The starting design is a nanobody against an antibiotic biosynthesis monooxygenase from Alphaproteobacteria, and it sits with its CDR3 loop between a strand and a helical stretch of the target. All structures here are modeled, and the effects on binding are computed estimates that no experiment has tested.

Target: MTHTFFNIITLPEGDDTEALKAWAAVGDWMEQQPGFLGSTLYRNRRQPNTLINKGRYETEDSFMASVKNPEFQRLSQVLTDLGVERLAGLYDEIKSFGAGGN

Starting design: QVQLQESGGGLVQAGGSLRLSCAASGHTSSIKIVGWFRQAPGKEREFVGAIILRYEITSYADSVKDRFTISRDNAKNTVYLEMNNLKPEDTAVYYCAAPTWATFFFDEPELYQYWGQGTQVTVSS

Predicted starting complex, target first:
């Protein structure tokens, strides 16, 4: 079983180069953490400063260990200081619908 | 660079009510969530409830659900904890806290960077 994480992200208006660089730094650090299974960052087509990050972890404990780590908190503070808003959590699948399958 | 200050604690009879305030100062635009925690003597710090300020989404510990209400005023730098039908087991020092980023993990105190000094609430039987 894997644990799905979504982070709803609002970037500051205007040039988001430093914000995306700061985001990549968090991702680079997270790739080295035990239990991280990968993540993908998506940009909203009609609201380009709105992003969603979908990530997966082996366990809730592995996710919590990563976000409680002082290095994560330092990297996360850089995002906060740049005005990057985030709303994050773990999500359970409720329903699934398949194209062409039963 | 963010300071939080609780006020409104005191002595109250069981069944009574109190309203606590959490005033924020400093770099307050960075505050997106305010959480309330409490600590009774000899016990671990316990989650009480939290509010996501932008959406006014609230969450509460089961032990206080339906008795406590968290709200904010129009100034947006003060959050309230309204406590009704108080019980002796609600006796504790109450803290407000804020994390550096918004999460639905409201009950995880290690995700909160900024903490107030605390205000004592004592509920007598």
């Amino acid at each position: 079983m894997t644990h799905t994480f979504f982070n709803i992200i609002t970037l500051p208006e205007g040039d988001d180069t430093e914000a995306l660089k700061a985001w990549a730094a968090v991702g680079d650090w997270m790739e080295q953490q035990p239990g991280f299974l990968g993540s993908t960052l998506y940009r909203n087509r009609r609201q380009p400063n709105t992003l969603i990050n979908k990530g997966r972890y082996e366990t809730e404990d592995s996710f919590m260990a990563s976000v409680k780590n002082p290095e994560f908190q330092r990297l996360s503070q850089v995002l906060t200081d740049l005005g990057v808003e985030r709303l994050a959590g773990l999500y359970d699948e409720i329903k699934s619908f398949g194209a062409g399958g039963n | 660079q963010v300071q939080l200050q609780e006020s409104g604690g005191g002595l109250v009879q069981a069944g009574g009510s109190l309203r606590l305030s959490c005033a924020a100062s400093g770099h307050t635009s960075s505050i997106k969530i305010v959480g309330w925690f409490r600590q009774a003597p000899g016990k671990e710090r316990e989650f009480v409830g939290a509010i996501i300020l932008r959406y006014e989404i609230t969450s509460y510990a089961d032990s206080v659900k339906d008795r406590f209400t968290i709200s904010r005023d129009n100034a947006k730098n003060t959050v309230y904890l309204e406590m009704n039908n108080l019980k002796p087991e609600d006796t504790a020092v109450y803290y407000c806290a804020a994390p550096t980023w918004a999460t639905f993990f409201f009950d995880e105190p290690e995700l909160y960077q900024y903490w107030g000094q605390g205000t004592q609430v004592t509920v007598s039987s």

Numbering is sequential along each chain, with no antibody scheme. The binder's Ala102 and Phe104 pair backbone to backbone with the target's Ala88, while its Trp101 and Phe105 rest on largely nonpolar surface. Its Glu108 and Glu110 form salt bridges with target Lys68, as do its Lys32 (CDR1) and Arg54 (CDR2) with target Glu85. Each step edits the best design so far and is compared with it.

The first step changes tryptophan 101 to tyrosine and leucine 111 to glutamate. The tryptophan lies against the target's Val67, Phe72, Arg86 and Ala88, and the leucine against its Val67 and Lys68. Predicted binding deteriorates sharply, and no reliable pose emerges. A smaller ring and a charge beside nonpolar Val67 could each be responsible.

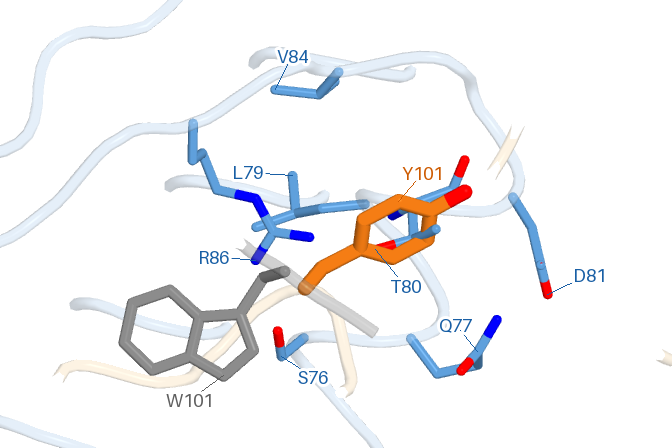
Tryptophan 101 to tyrosine, overlaid on the earlier pose near target Ser76, Gln77, Thr80 and Arg86, with the old side chain gray, the new one orange and target residues blue. Here and below, any dashes link polar atoms that lie close in one sampled model; only those that persist from model to model count as bonds in the text.

Next, phenylalanines 104 and 105 both change to leucine. The first covers target Leu87, and the second touches target Phe63, Met64, Gly89 and Leu90. This variant is predicted to be a much weaker binder, with no settled placement. Leucine is still hydrophobic, so ring size or shape probably matters at one or both positions.

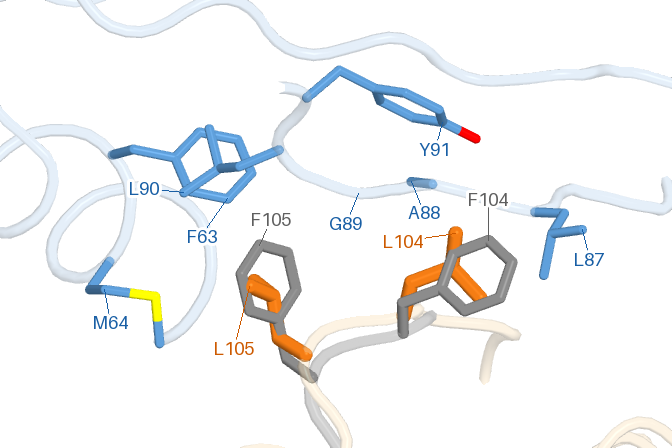
Phenylalanines 104 and 105 to leucine, with target Phe63, Met64, Leu87 and Leu90.

Glutamate 108 to tryptophan comes with glutamate 110 to aspartate. Both glutamates pair with target Lys68, and Glu108 also leans on target Met64. The complex is expected to form less readily. Asp110 keeps its salt bridge, whereas Trp108 keeps only the Met64 contact, and the binder's Leu111 leaves Lys68. The lost charge pair may outweigh a new hydrogen bond from the binder's Thr103 to the target's Ala88 backbone.

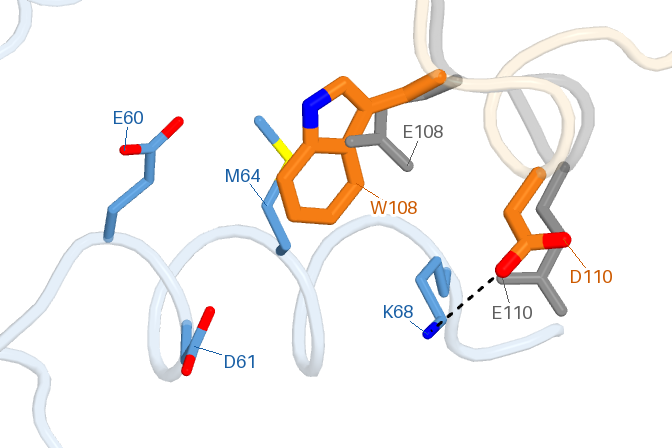
Glutamate 108 to tryptophan and glutamate 110 to aspartate, with target Met64 and Lys68.

The following step takes serine 30 to threonine and tryptophan 101 to glycine. The serine only grazes target Thr80, while the tryptophan spans target Val67, Phe72, Arg86 and Ala88. Against the best design so far, the prediction is far weaker, and the model finds no convincing pose. Removing the whole indole ring is the likelier cause, though the edits are not separated.

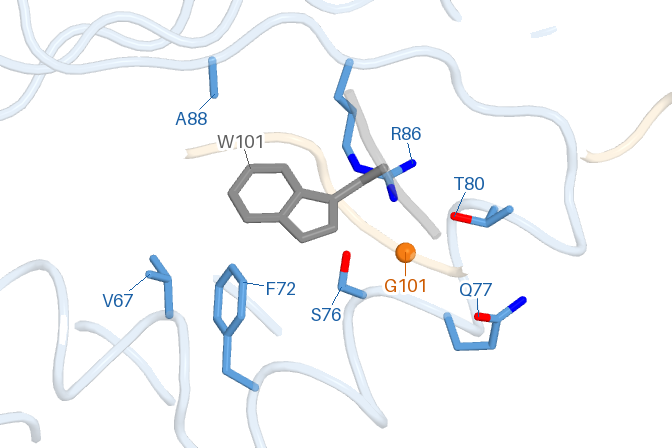
Tryptophan 101 to glycine, with target Val67, Phe72, Arg86 and Ala88.

Threonine 103 to asparagine alters a residue that just brushes target Ala88. The computed result is an improvement, and the edit is carried forward. Asn103 now rests against Ala88, perhaps because its longer side chain reaches the strand more easily.

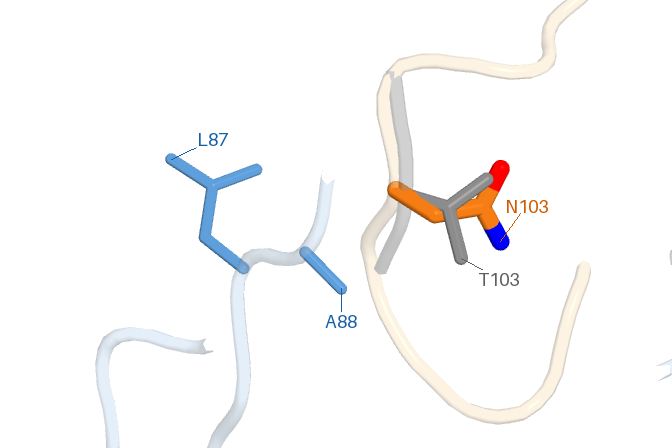
Threonine 103 to asparagine, with target Leu87 and Ala88.

Tryptophan 101 to asparagine replaces the ring lying on target Val67, Phe72, Arg86 and Ala88. The predicted verdict is severe impairment. Asn101 touches and hydrogen-bonds to Arg86 but reaches none of the others, and the binder's Thr100 loses its backbone hydrogen bond to target Thr80. A small polar group apparently cannot replace broad nonpolar coverage.

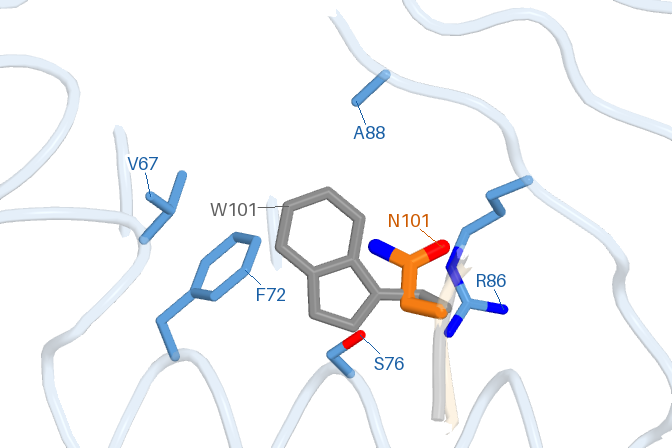
Tryptophan 101 to asparagine, with target Val67, Phe72, Arg86 and Ala88.

Phenylalanine 105 to glutamate swaps out the ring that meets target Phe63, Met64, Gly89 and Leu90. Modeled binding deteriorates greatly. Glu105 retains only Met64 and sits close to the like-charged target Glu60, while the binder's Trp101 and Asn103 lose contact with target Arg86 and Ala88 respectively. Lost hydrophobic packing probably combines with repulsion.

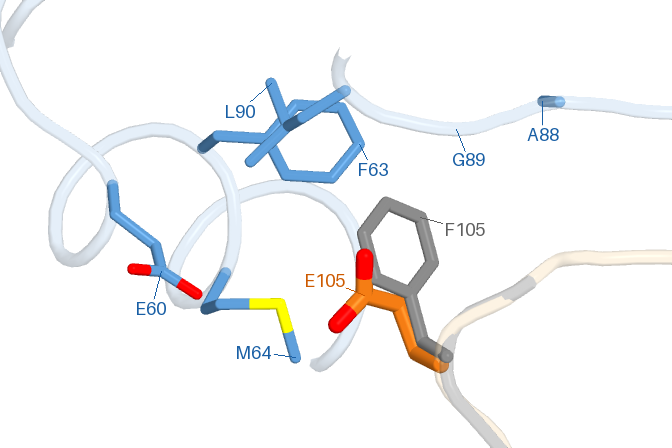
Phenylalanine 105 to glutamate, with target Glu60, Phe63, Met64 and Leu90.

Threonine 100 to serine is paired with phenylalanine 104 to tyrosine. The threonine touches target Thr80 and makes a backbone hydrogen bond with it, and the phenylalanine covers target Leu87. The variant is predicted to bind about as well as the best design so far, which stays in place. Ser100 keeps the hydrogen bond without the packing, Tyr104 holds Leu87 and adds target Gly89, and the binder's Tyr114 hydrogen-bonds to target Gln77. Preserving the ring and the backbone bonds may be enough.

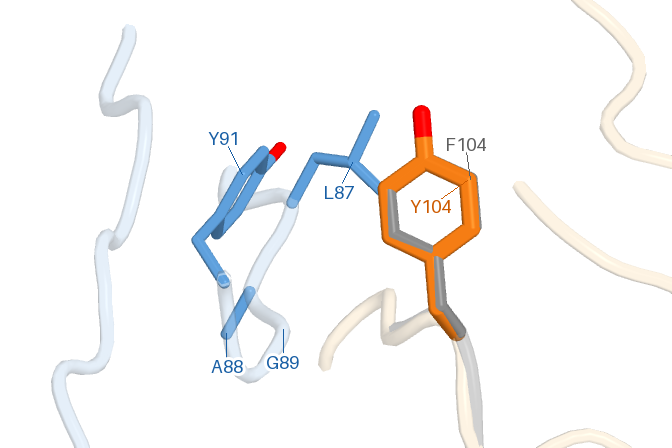
Phenylalanine 104 to tyrosine, with target Leu87, Ala88 and Gly89.

Lysine 32 to asparagine and glutamate 110 to tryptophan replace salt-bridge partners of target Glu85 and Lys68 respectively. In the model, the complex forms far less readily. Asn32 hardly reaches Glu85, and although Trp110 spreads over target Met64, Val67 and Lys68, the binder's Glu108 loses its own bridge to Lys68. The added bulk seems a poor trade for charge pairing.

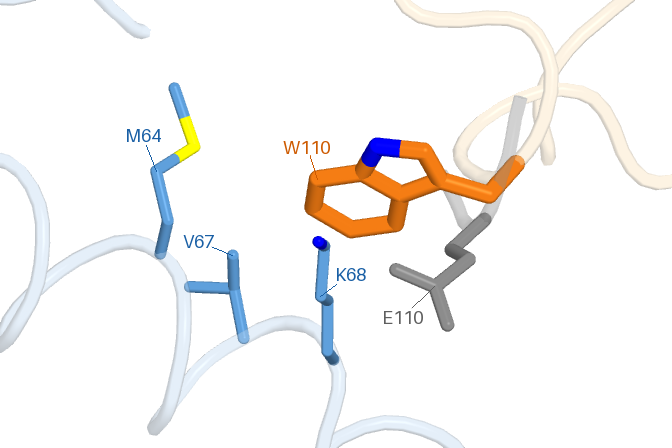
Glutamate 110 to tryptophan, with target Met64, Val67 and Lys68.

Lysine 32 to tyrosine then comes with alanine 102 to tyrosine. The lysine pairs with target Glu85, and the alanine touches target Leu87 while its backbone bonds to target Arg86 and Ala88. The variant is computed to be much weaker, and its placement is uncertain. The salt bridge is no longer possible, and a large ring at 102 may crowd the paired backbones.

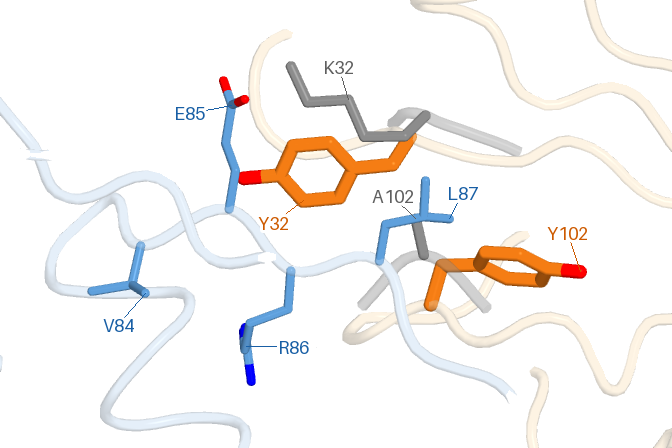
Lysine 32 and alanine 102 to tyrosine, with target Glu85, Arg86 and Leu87.

Serine 30 to arginine and proline 99 to lysine alter residues with no consistent target contact. The predicted result is an improvement, and both are carried forward. Arg30 forms a salt bridge with target Asp81 and the binder's Thr100 gains a hydrogen bond to target Gln77, though its Lys32 loses packing against target Glu85. The new charge pair is a plausible cause, but Lys99, still without a steady contact, could help by changing the loop's shape.

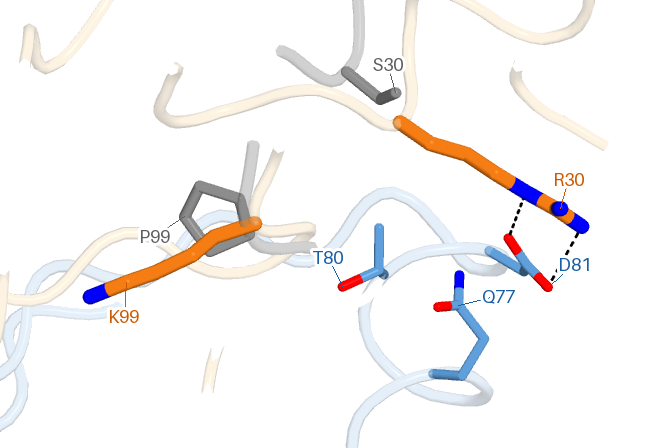
Serine 30 to arginine and proline 99 to lysine, with target Gln77, Thr80 and Asp81.

Arginine 30 to alanine and phenylalanine 104 to isoleucine replace the partners of target Asp81 and Leu87. The expected verdict is heavy impairment, with no dependable pose. Earlier designs dock without Arg30, which casts suspicion on the branched, nonaromatic isoleucine, though both edits may contribute.

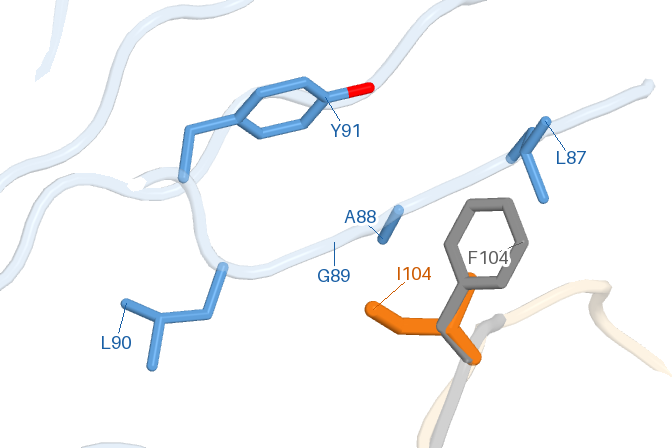
Phenylalanine 104 to isoleucine, with target Leu87, Ala88 and Gly89.

Tryptophan 101 to tyrosine returns, now with leucine 111 to valine. Both old residues touch target Val67, with the tryptophan also on target Phe72, Arg86 and Ala88 and the leucine on target Lys68. Predicted binding falls steeply. Tyr101 hydrogen-bonds to target Asn7 and touches target Phe72, Ser76 and Arg86, while Val111 keeps only Lys68. Neither smaller side chain reaches Val67, which may explain the drop.

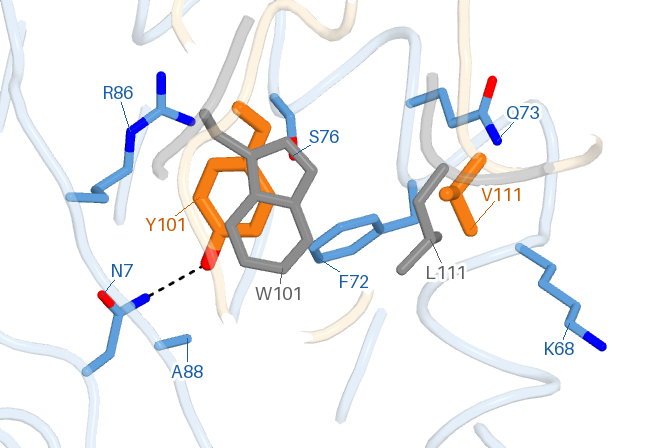
Tryptophan 101 to tyrosine and leucine 111 to valine, with target Asn7, Lys68, Phe72 and Arg86.

Phenylalanine 104 to asparagine changes a residue that covers target Leu87 and pairs with the backbone of target Ala88. This variant is modeled as a far weaker binder. The backbone bond survives, but the Leu87 packing goes, as do the hydrogen bonds from the binder's Thr100 to target Gln77 and Thr80. Despite new contacts elsewhere, the ring seems necessary to seat the loop well.

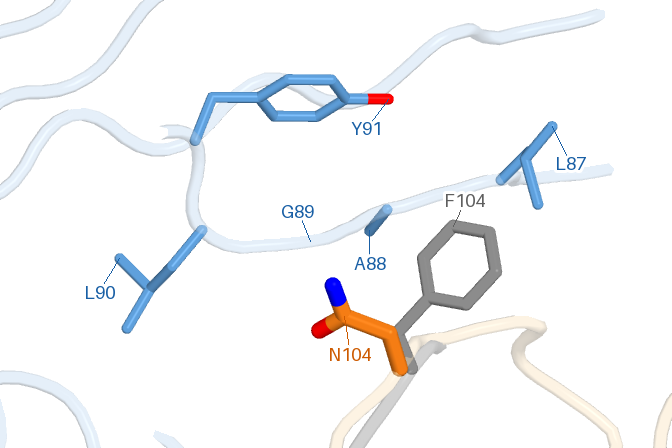
Phenylalanine 104 to asparagine, with target Leu87, Ala88 and Gly89.

Arginine 54 to tyrosine is combined with phenylalanine 105 to lysine. The arginine pairs with target Glu85, and the phenylalanine by now touches target Phe5 as well as Phe63, Met64, Gly89 and Leu90. The complex is predicted to form much less readily, and no clear pose results. Like glutamate, lysine probably suits the nonpolar site at 105 poorly, and the lost salt bridge may add to the cost.

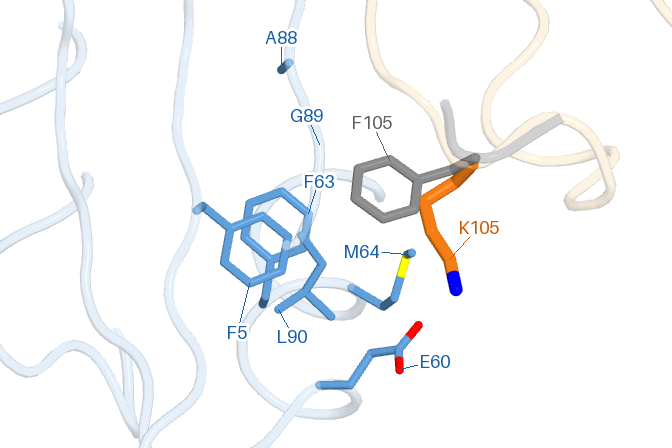
Phenylalanine 105 to lysine, overlaid on the earlier pose with target Phe5, Glu60, Phe63, Met64 and Leu90.

Asparagine 103 to tyrosine and phenylalanine 105 to tyrosine put new side chains at target Ala88 and at the patch around target Phe63. Compared with the best design so far, computed binding is far weaker, without a trustworthy pose. The ring at 103 may be too bulky, or the hydroxyl at 105 unwelcome among nonpolar neighbors.

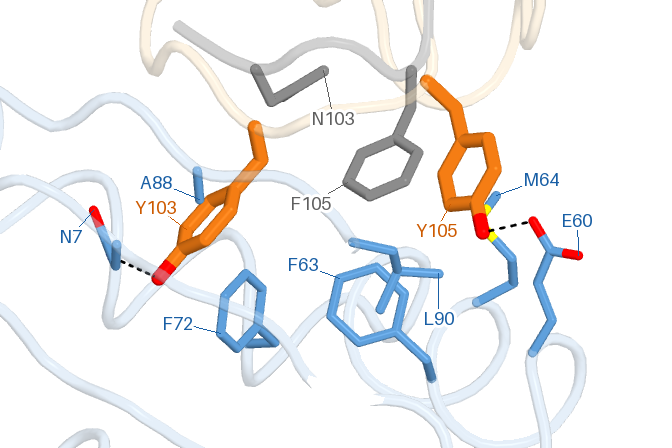
Asparagine 103 and phenylalanine 105 to tyrosine, with target Phe63, Met64, Ala88 and Leu90.

Isoleucine 33 to threonine comes with arginine 54 to lysine. The isoleucine has no regular target contact, and the arginine bridges to target Glu85. The modeled result is an improvement, and both edits are kept. Thr33 makes no steady contact either, Lys54 only skims Glu85, and the binder's Trp101 gains target Phe5. With a salt bridge lost, the contacts do not readily explain the gain.

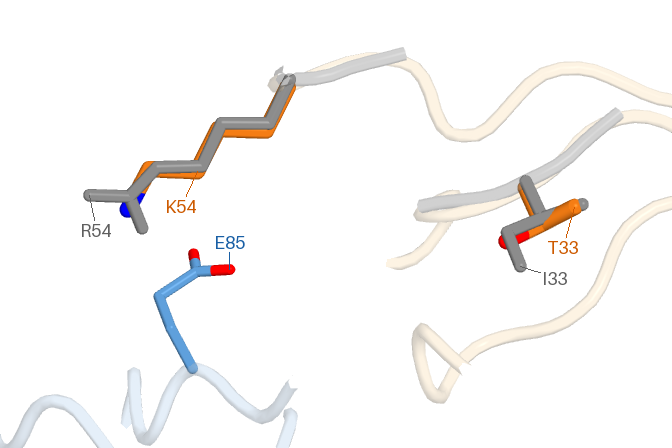
Isoleucine 33 to threonine and arginine 54 to lysine, with target Glu85.

Phenylalanine 105 to glycine removes the side chain lying on target Phe5, Phe63, Met64, Gly89 and Leu90. The predicted verdict is drastic impairment, and the binder finds no definite position. Glycine presumably leaves the patch uncovered and loosens the loop.

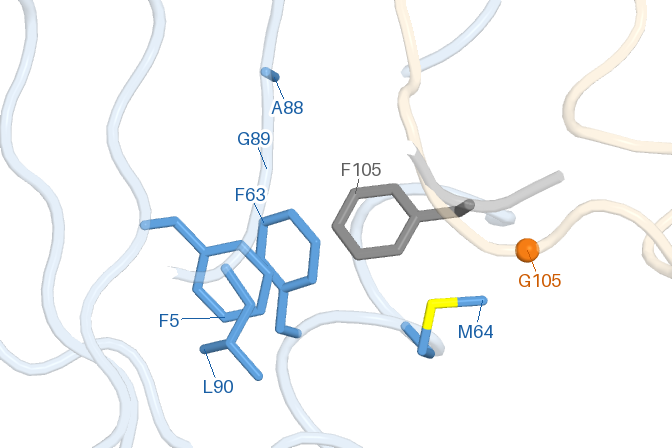
Phenylalanine 105 to glycine, with target Phe5, Phe63, Met64 and Leu90.

The best design overall carries serine 30 to arginine, isoleucine 33 to threonine, arginine 54 to lysine, proline 99 to lysine and threonine 103 to asparagine. It is predicted to bind far better than the start, with a confidently modeled interface.

Final design: QVQLQESGGGLVQAGGSLRLSCAASGHTSRIKTVGWFRQAPGKEREFVGAIILKYEITSYADSVKDRFTISRDNAKNTVYLEMNNLKPEDTAVYYCAAKTWANFFFDEPELYQYWGQGTQVTVSS

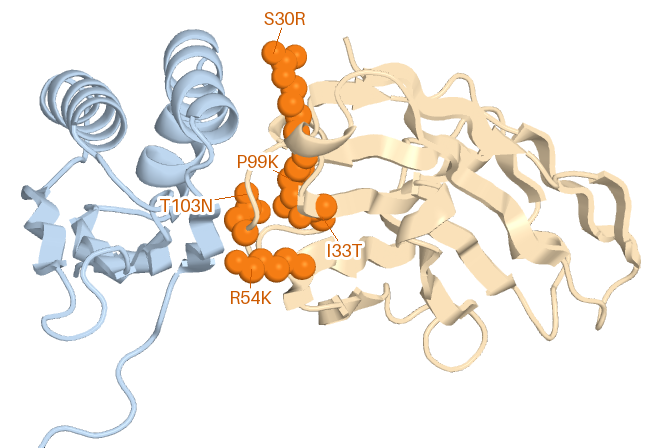
The whole final complex, with the target pale blue, the binder pale orange and side chains that differ from the start as orange spheres.

Against this target, the predictions favor a binder with an aromatic CDR3 core: tryptophan at 101 across target Val67, Phe72, Arg86 and Ala88, phenylalanine at 105 on the patch around target Phe63, and phenylalanine or possibly tyrosine at 104 over target Leu87. They favor keeping the backbone pairing with target Ala88, with alanine at 102 and asparagine at 103, and leucine at 111 beside target Val67. Around this core they favor complementary charges, with acids at 108 and 110 for target Lys68, lysine at 32 for target Glu85 and arginine at 30 for target Asp81, although these positions were only tested in paired edits. The salt bridge from 54 appears dispensable. The changes to avoid are shrinking the core rings, replacing them with polar or charged side chains, and trading the charge pairs at target Lys68 for bulk.